Interviewer: A small helical protein offers a surface where oily and charged side chains lie close together. How does a binder cover the oily ones without stranding the charged ones away from water?

Designer: It has to match both shape and polarity. Here the binder is a nanobody and the target is a bacterial HTH cro/C1-type domain-containing protein. Every structure and binding effect we discuss is computed, and none is measured.

Interviewer: The target sequence is: MENLKYNKIKVALAERDLSNKWLANKLGKTEMTVSRWVSNKCQPTIETLYKIAFVLEMEAKDLLSPIETLSNNKY

The starting nanobody is: QVQLQQSGGGLVQAGGSLRLSCAASGRTDGILVTGWFRQAPGKEREFVGGILLMFDFTTYADSVRGRFTISRDDAKATVYLQMNSLKPEDTAVYYCATRDSRSISISQSALTIWGQGTQVTVSS

A model of the two together, with the target as the first chain:
């Protein structure tokens, strides 16, 4: 297993045609920080996850990968 | 049930300021978000800004960023839209909206409770 994809922030941004820069600006974070979230190299805090969901107009729970996709990390 | 009562609109010269109020009544303990929208004559309603109440976290449309500020007064269950450096292009009916579910989605289609609207007119 390489990086486990705990969060779906990359997918959420891609579906909305939004950039890491856009998200960084909305949250007052650096693009490097957002890039690390998007690649799942680190995770946002739970509080920040709610803020991400808010600016993307979605539910915070939908930014978490279902457990079966993590356990089935094969495609 | 939740109702929203708006106030504070009016006529102002370009460069001026107005503060809009959105007072919630009824069962306000389930309100997690409030959004502000506006609709100019002949145009579609557009998002202006929103607040995630528990975290005091605000976001804004690019067209108003830096000029408009959302704040709140918990004691009055009221959300404010402070509009500074107003332009004629800001002329519209402004609406506040929320939802009574425990959801943080602020999309226009997800918001089910709307204020009555308040006219803002910015003269050149």
């Amino acid at each position: 297993m390489e990086n486990l994809k705990y969060n779906k922030i990359k997918v959420a941004l891609a579906e909305r045609d939004l950039s890491n820069k856009w998200l960084a600006n909305k949250l007052g974070k650096t693009e490097m920080t957002v890039s690390r979230w998007v690649s799942n190299k680190c995770q946002p805090t739970i509080e920040t996850l709610y803020k991400i969901a808010f600016v993307l107009e979605m539910e915070a729970k939908d930014l978490l990968s279902p457990i079966e996709t993590l356990s089935n990390n094969k495609y | 049930q939740v109702q929203l009562q708006q106030s504070g609109g009016g006529l102002v010269q370009a460069g001026g300021s107005l503060r809009l109020s959105c007072a919630a009544s009824g069962r306000t303990d389930g309100i997690l978000v409030t959004g502000w929208f506006r609709q100019a004559p002949g145009k579609e309603r557009e998002f202006v800004g929103g607040i995630l109440l528990m975290f005091d976290f605000t976001t804004y449309a690019d067209s108003v960023r830096g000029r408009f500020t959302i704040s709140r007064d918990d004691a009055k269950a009221t959300v404010y839209l402070q509009m500074n450096s107003l332009k004629p292009e800001d002329t519209a009916v402004y609406y506040c909206a929320t939802r009574d579910s425990r959801s943080i989605s602020i999309s226009q289609s997800a918001l089910t409770i709307w204020g009555q609207g308040t006219q803002v007119t910015v003269s050149s």

Numbering runs sequentially along each chain, with no antibody scheme. Each mutant is compared with the template, the best design so far. Does I51Y+F57M+T59Y, in the binder's CDR2, leave binding unchanged?

Designer: No, predicted binding goes down. The mutant gains two tyrosines and trades a phenylalanine for a flexible methionine. Neither it nor the starting design settles into a reliable pose, so contacts cannot explain the drop.

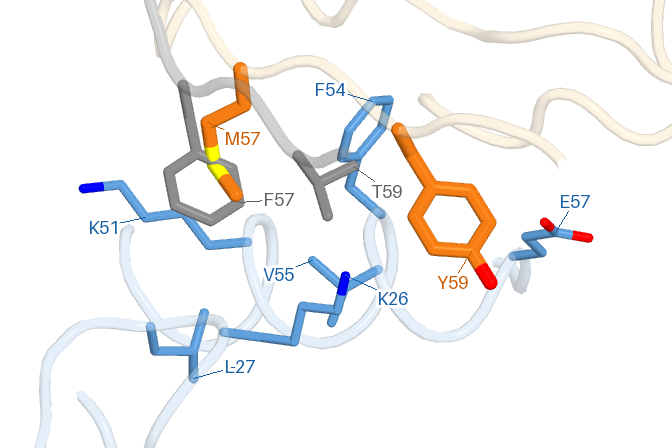
Binder substitutions F57M and T59Y near target K26, L27, K51, F54, V55 and E57, with old side chains gray, new ones orange and target residues blue. Throughout, dashed lines are the polar contacts of just the one model drawn; the text follows the consensus of the predictions, so the two can differ.

Interviewer: Is L32S, in CDR1, harmful or helpful?

Designer: Neither, the prediction suggests. Replacing an oily leucine with a small polar serine leaves the binder's placement just as uncertain. The starting design remains the template.

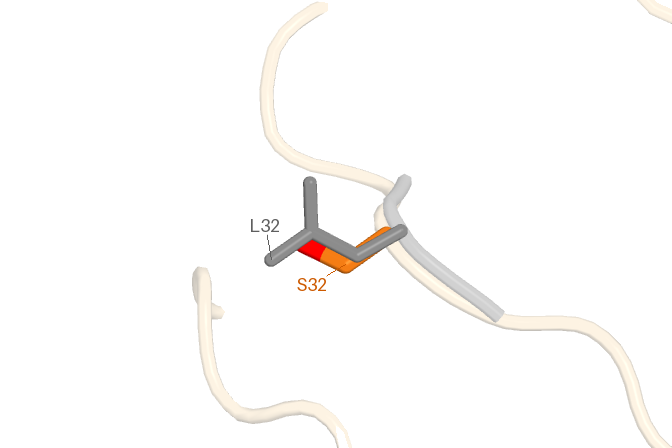
Binder substitution L32S, with no target residue near enough to draw.

Interviewer: How does I51E+S107R change binding?

Designer: It leaves predicted binding about as is. An acid enters CDR2 and a base enters CDR3, but there is still no trustworthy pose in which to look for their partners. Neither is kept.

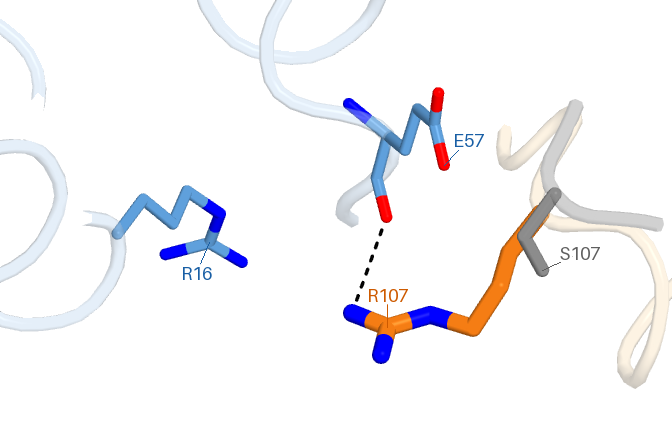
Binder substitution S107R with target R16 and E57.

Interviewer: Would you expect V33I+S107A to help the binder engage the target?

Designer: Yes, it should help, and a credible pose now emerges. In CDR1, I33 rests against the target's F54, while A107 in CDR3 just grazes the target's E57. Isoleucine's extra carbon may help it reach the ring, and alanine has no hydroxyl to strip of water. They arrive together, so neither can be singled out. This becomes the template.

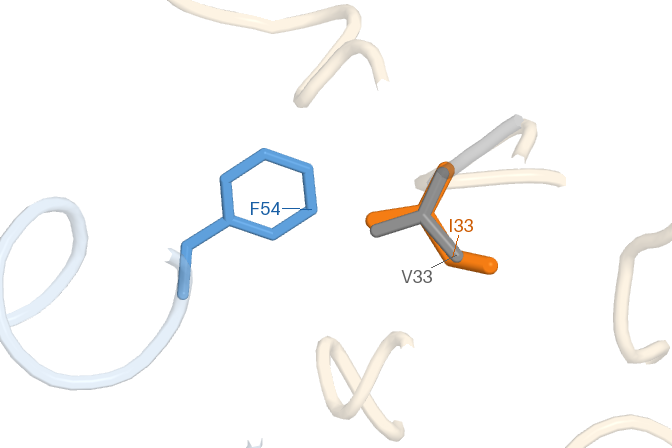
Binder substitution V33I beside target F54.

Interviewer: My colleague thinks S105N, in CDR3, binds more poorly than the template. Is that true?

Designer: No, it is predicted to bind far more strongly. The binder's S105 hydrogen-bonds to the backbone of target E57, whereas N105 lies against target M58. The longer side chain may fit this target loop better, enough to outweigh giving up that bond. We carry it forward.

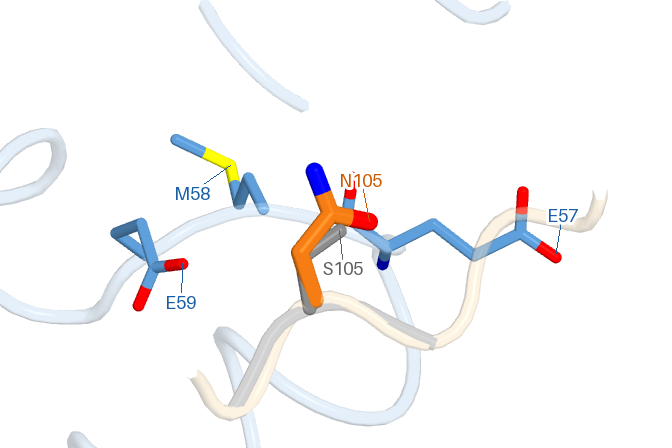
Binder substitution S105N alongside target E57, M58 and E59.

Interviewer: Give me a call on L32K+R99V+R102S: keep, cut, or indifferent?

Designer: Keep; predicted binding improves. None of these positions, one in CDR1 and two in CDR3, touches the target consistently before or after, and the binder's F55 even loses its packing against target K51. The contacts don't explain the gain. Loop shape or the lower positive charge might contribute, but that is conjecture. All three join the template.

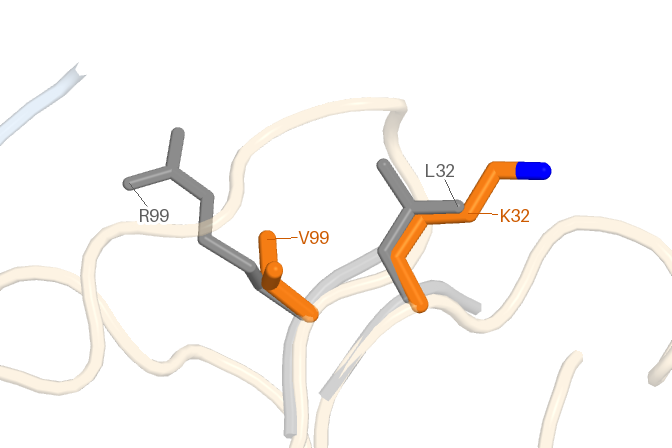
Binder substitutions L32K and R99V, with no target residue within drawing range.

Interviewer: Does I106A, in CDR3, leave binding unchanged?

Designer: No, predicted binding falls steeply. Alanine still touches target F54, as isoleucine does, but the binder's I104 loses both its packing and its backbone hydrogen bond with target E59. I infer that isoleucine's bulk helps seat the neighboring stretch of CDR3. I106 stays.

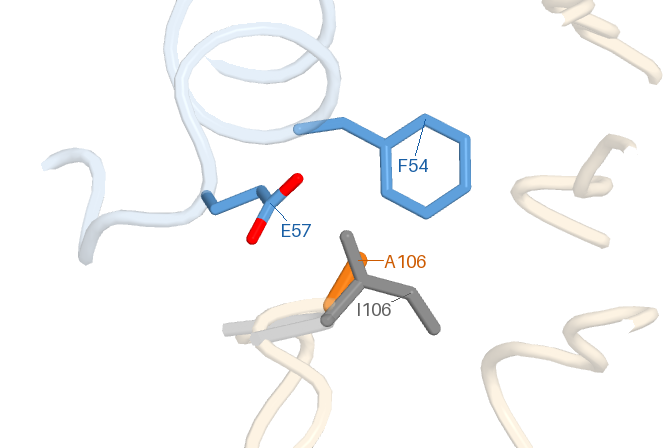
Binder substitution I106A near target F54 and E57.

Interviewer: Is I106Y harmful or helpful?

Designer: Very harmful, according to the model. Tyrosine gives up the contact with target F54 and only brushes E57 and M58. The binder also loses the backbone bond from I104 to target E59 and the packing of N105 on target M58. With both a smaller and a larger residue failing, position 106 seems to need a particular shape.

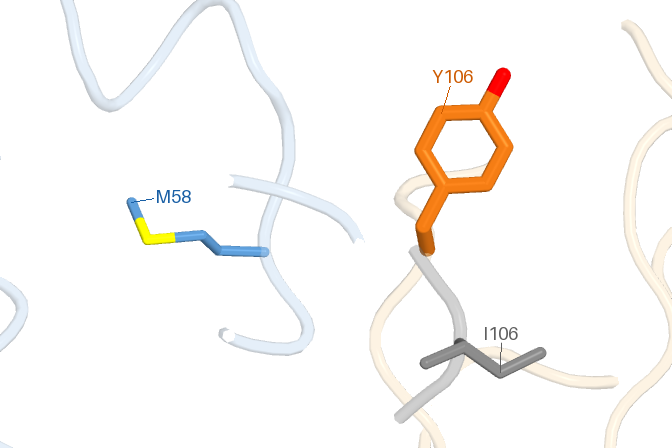
Binder substitution I106Y near target M58, with the old binder laid onto the new pose.

Interviewer: Briefly, what does I104N in CDR3 do to binding?

Designer: It severely erodes predicted binding. The binder's I104 packs against target Y50 and E59. Asparagine keeps the backbone bond to E59 and adds hydrogen bonds to the target backbone at M58 and A60, but the packing disappears. An amide already bonds well with water, so those new bonds probably cannot repay the lost hydrophobic contact.

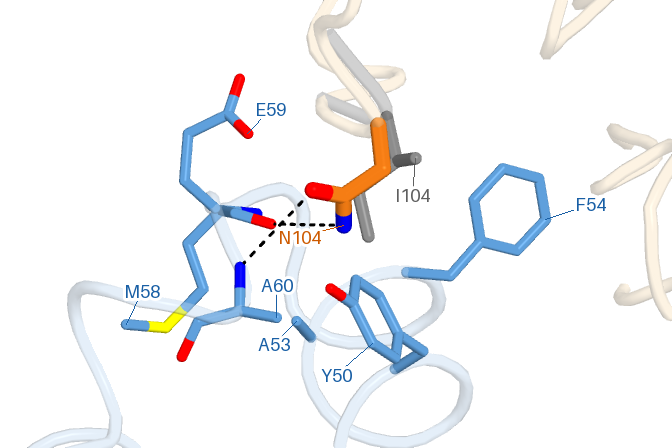
Binder substitution I104N among target Y50, A53, F54, M58, E59 and A60.

Interviewer: Should F55Y+F57H+N105G help engagement?

Designer: No, it should hinder it badly, and the pose becomes unreliable. In the template's CDR2, F55 lies against target E47 and Y50, and F57 against target L27, K51, F54 and V55. Both rings become more polar, while glycine removes the side chain that meets target M58. Any of these could be responsible.

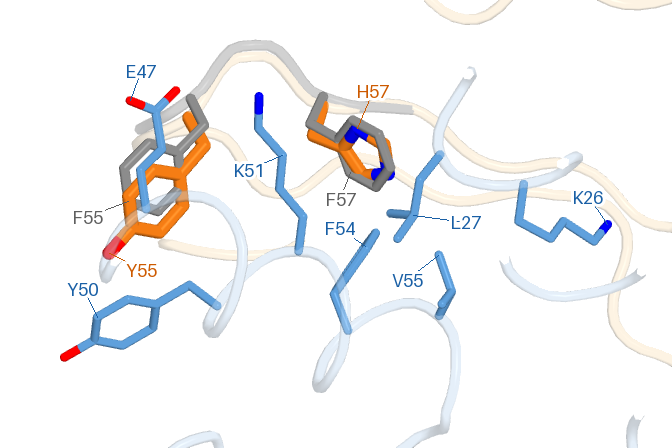
Binder substitutions F57H and F55Y, laid onto the earlier design's pose, with target K26, L27, E47, Y50, K51, F54 and V55.

Interviewer: My colleague expects S103K, in CDR3, to bind more poorly than the template. Do you agree?

Designer: Yes, predicted binding is much weaker. The binder's S103 hydrogen-bonds to target E59. Lysine merely lies against that glutamate without forming a salt bridge, and a new contact between binder N105 and target E57 does not compensate. A short hydrogen-bonding side chain seems to suit this spot better than a long, flexible, charged one.

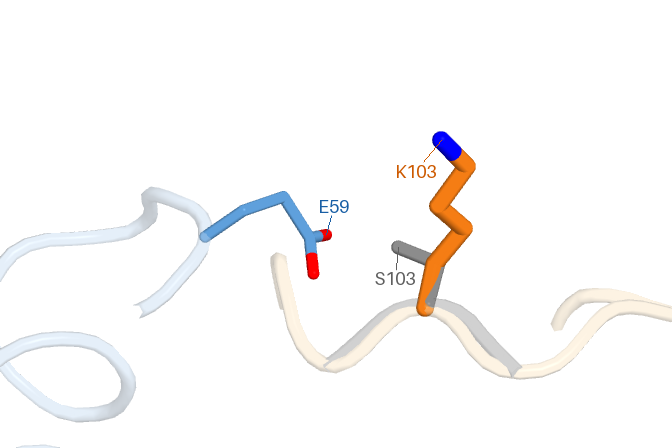
Binder substitution S103K next to target E59.

Interviewer: Keep, cut, or indifferent on I33F+I106T?

Designer: Cut; modelled binding worsens sharply, and no dependable pose remains. Both of these binder isoleucines pack against target F54 in the template. Phenylalanine may crowd it, while threonine is smaller and more polar. That fits the sensitivity of position 106, though the two effects cannot be separated.

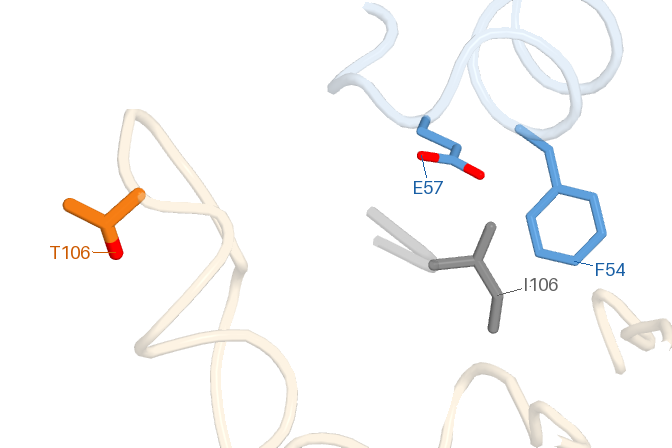
Binder substitution I106T, laid onto the earlier design's pose, with target F54 and E57.

Interviewer: Is binding unchanged by G50L+A107E?

Designer: No, it is predicted to drop a long way, with no convincing placement of the binder. In the template, G50 of CDR2 makes only slight contact with target F54, and A107 sits against target E57. Leucine may find no room, and glutamate would put like charges together. Either is a plausible cause.

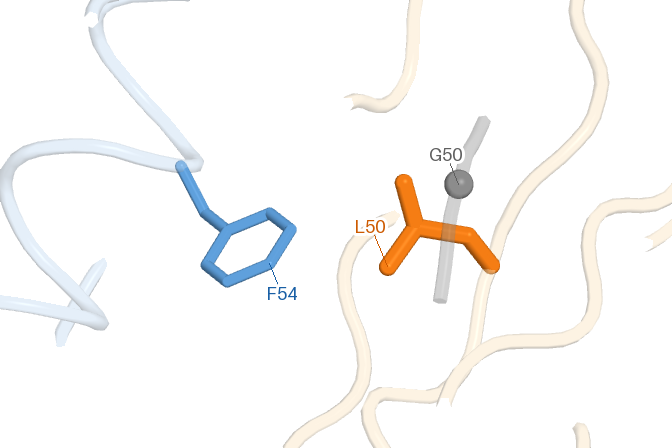
Binder substitution G50L near target F54.

Interviewer: Does S103R+I106G harm or help?

Designer: It does great harm in the prediction, and the pose is again uncertain. It replaces the serine that bonds to target E59 and removes the side chain that packs on target F54. Glycine may also loosen CDR3. Other single substitutions at both positions fare badly, so both are suspects.

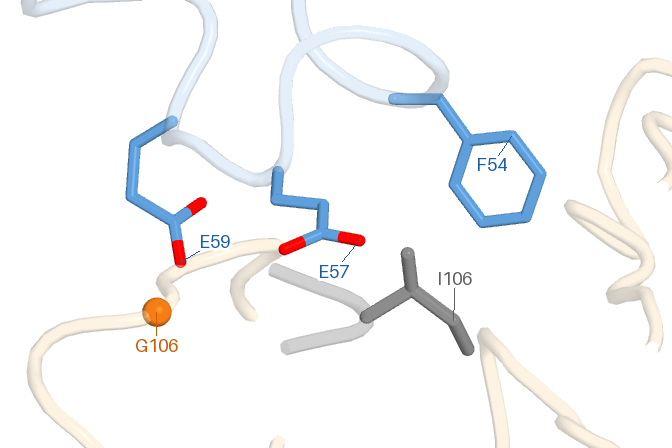
Binder substitution I106G, laid onto the earlier design's pose, with target F54, E57 and E59.

Interviewer: And how does L52M+F57Y+S103R affect binding?

Designer: It weakens predicted binding greatly. In CDR2, M52 keeps leucine's contacts with target Y50 and F54. The binder's Y57 still packs on target K51, F54 and V55, but trades contact with L27 for a hydrogen bond to the backbone of K26. R103 replaces serine's hydrogen bond with packing and a salt bridge to target E59, and the binder's N105 gains a bond to the M58 backbone and packing on E59.

However, the binder's I104 loses its packing and backbone bond with target E59. The new polar contacts may come at the cost of seating CDR3, though no single substitution can be blamed.

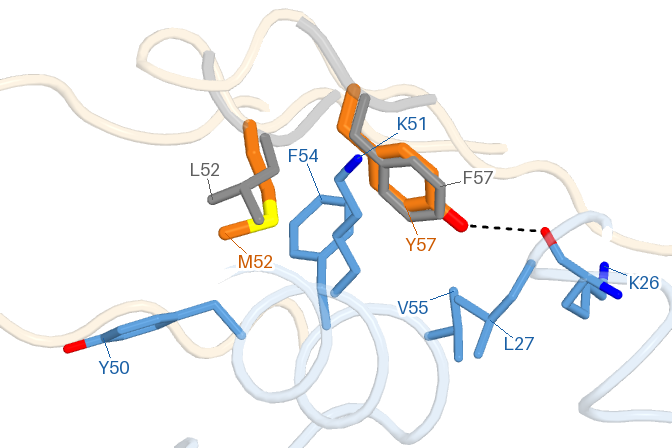
Binder substitutions F57Y and L52M with target K26, L27, Y50, K51, F54 and V55.

Interviewer: Would you expect F55Y+I104K to help?

Designer: No, it should strongly hinder engagement, and the model cannot place this mutant with confidence. The template's F55 packs on target E47 and Y50, and its I104 on target Y50 and E59. Adding a hydroxyl to one and a charge to the other may spoil the oily cover over Y50. That agrees with I104N, although F55Y is never tried alone.

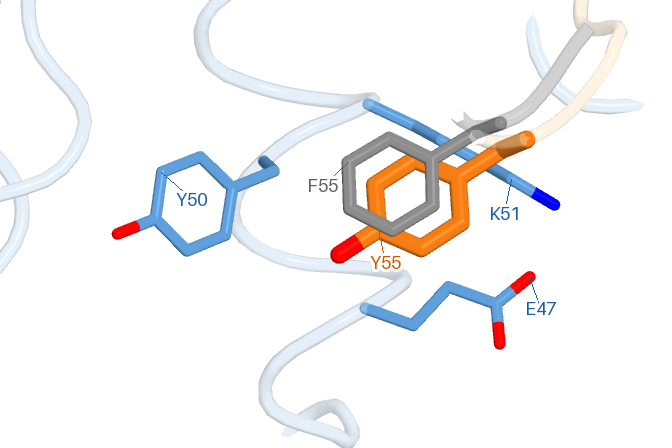
Binder substitution F55Y with target E47, Y50 and K51.

Interviewer: Which design comes out best overall?

Designer: The one carrying L32K+V33I+R99V+R102S+S105N+S107A. It has a confidently modelled interface and is predicted to bind far better than the start.

Its sequence is: QVQLQQSGGGLVQAGGSLRLSCAASGRTDGIKITGWFRQAPGKEREFVGGILLMFDFTTYADSVRGRFTISRDDAKATVYLQMNSLKPEDTAVYYCATVDSSSINIAQSALTIWGQGTQVTVSS

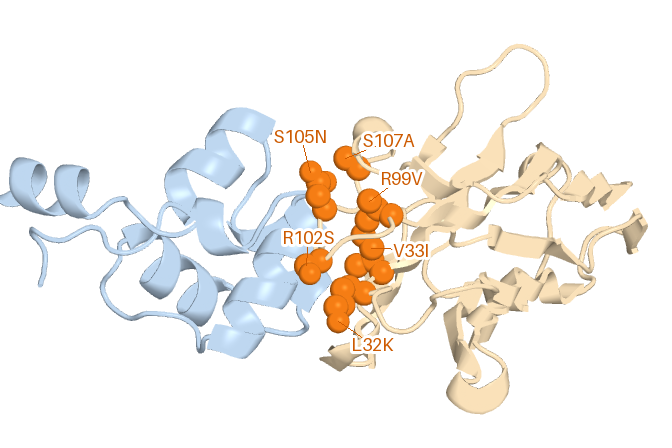
The final complex, with the target pale blue, the binder pale orange and side chains that differ from the start shown as orange spheres.

Interviewer: So what does this target want from a binder?

Designer: The predictions favor hydrophobic cover over the target's helical Y50 and F54. Binder I33, L52, F57, T59 and I106 surround F54, while L52, F55 and I104 meet Y50. At the edge, the backbone of framework Y60 hydrogen-bonds to target K26, and binder D62 forms a salt bridge with it, though neither position is varied.

Along the target's loop from E57 to E59, they favor a closely fitted CDR3: serine at 103 to bond with E59, isoleucines at 104 and 106, asparagine at 105 against M58, and a small alanine at 107.

They argue against lysine at 103, a polar residue at 104, and shrinking or enlarging 106. More tentatively, since the evidence comes from combined substitutions, they disfavor polar rings at 55 and 57, more bulk at 33 or 50, and an acid at 107. Added hydrogen bonds or salt bridges are not predicted to pay here when they come at the expense of hydrophobic packing and the fit of CDR3.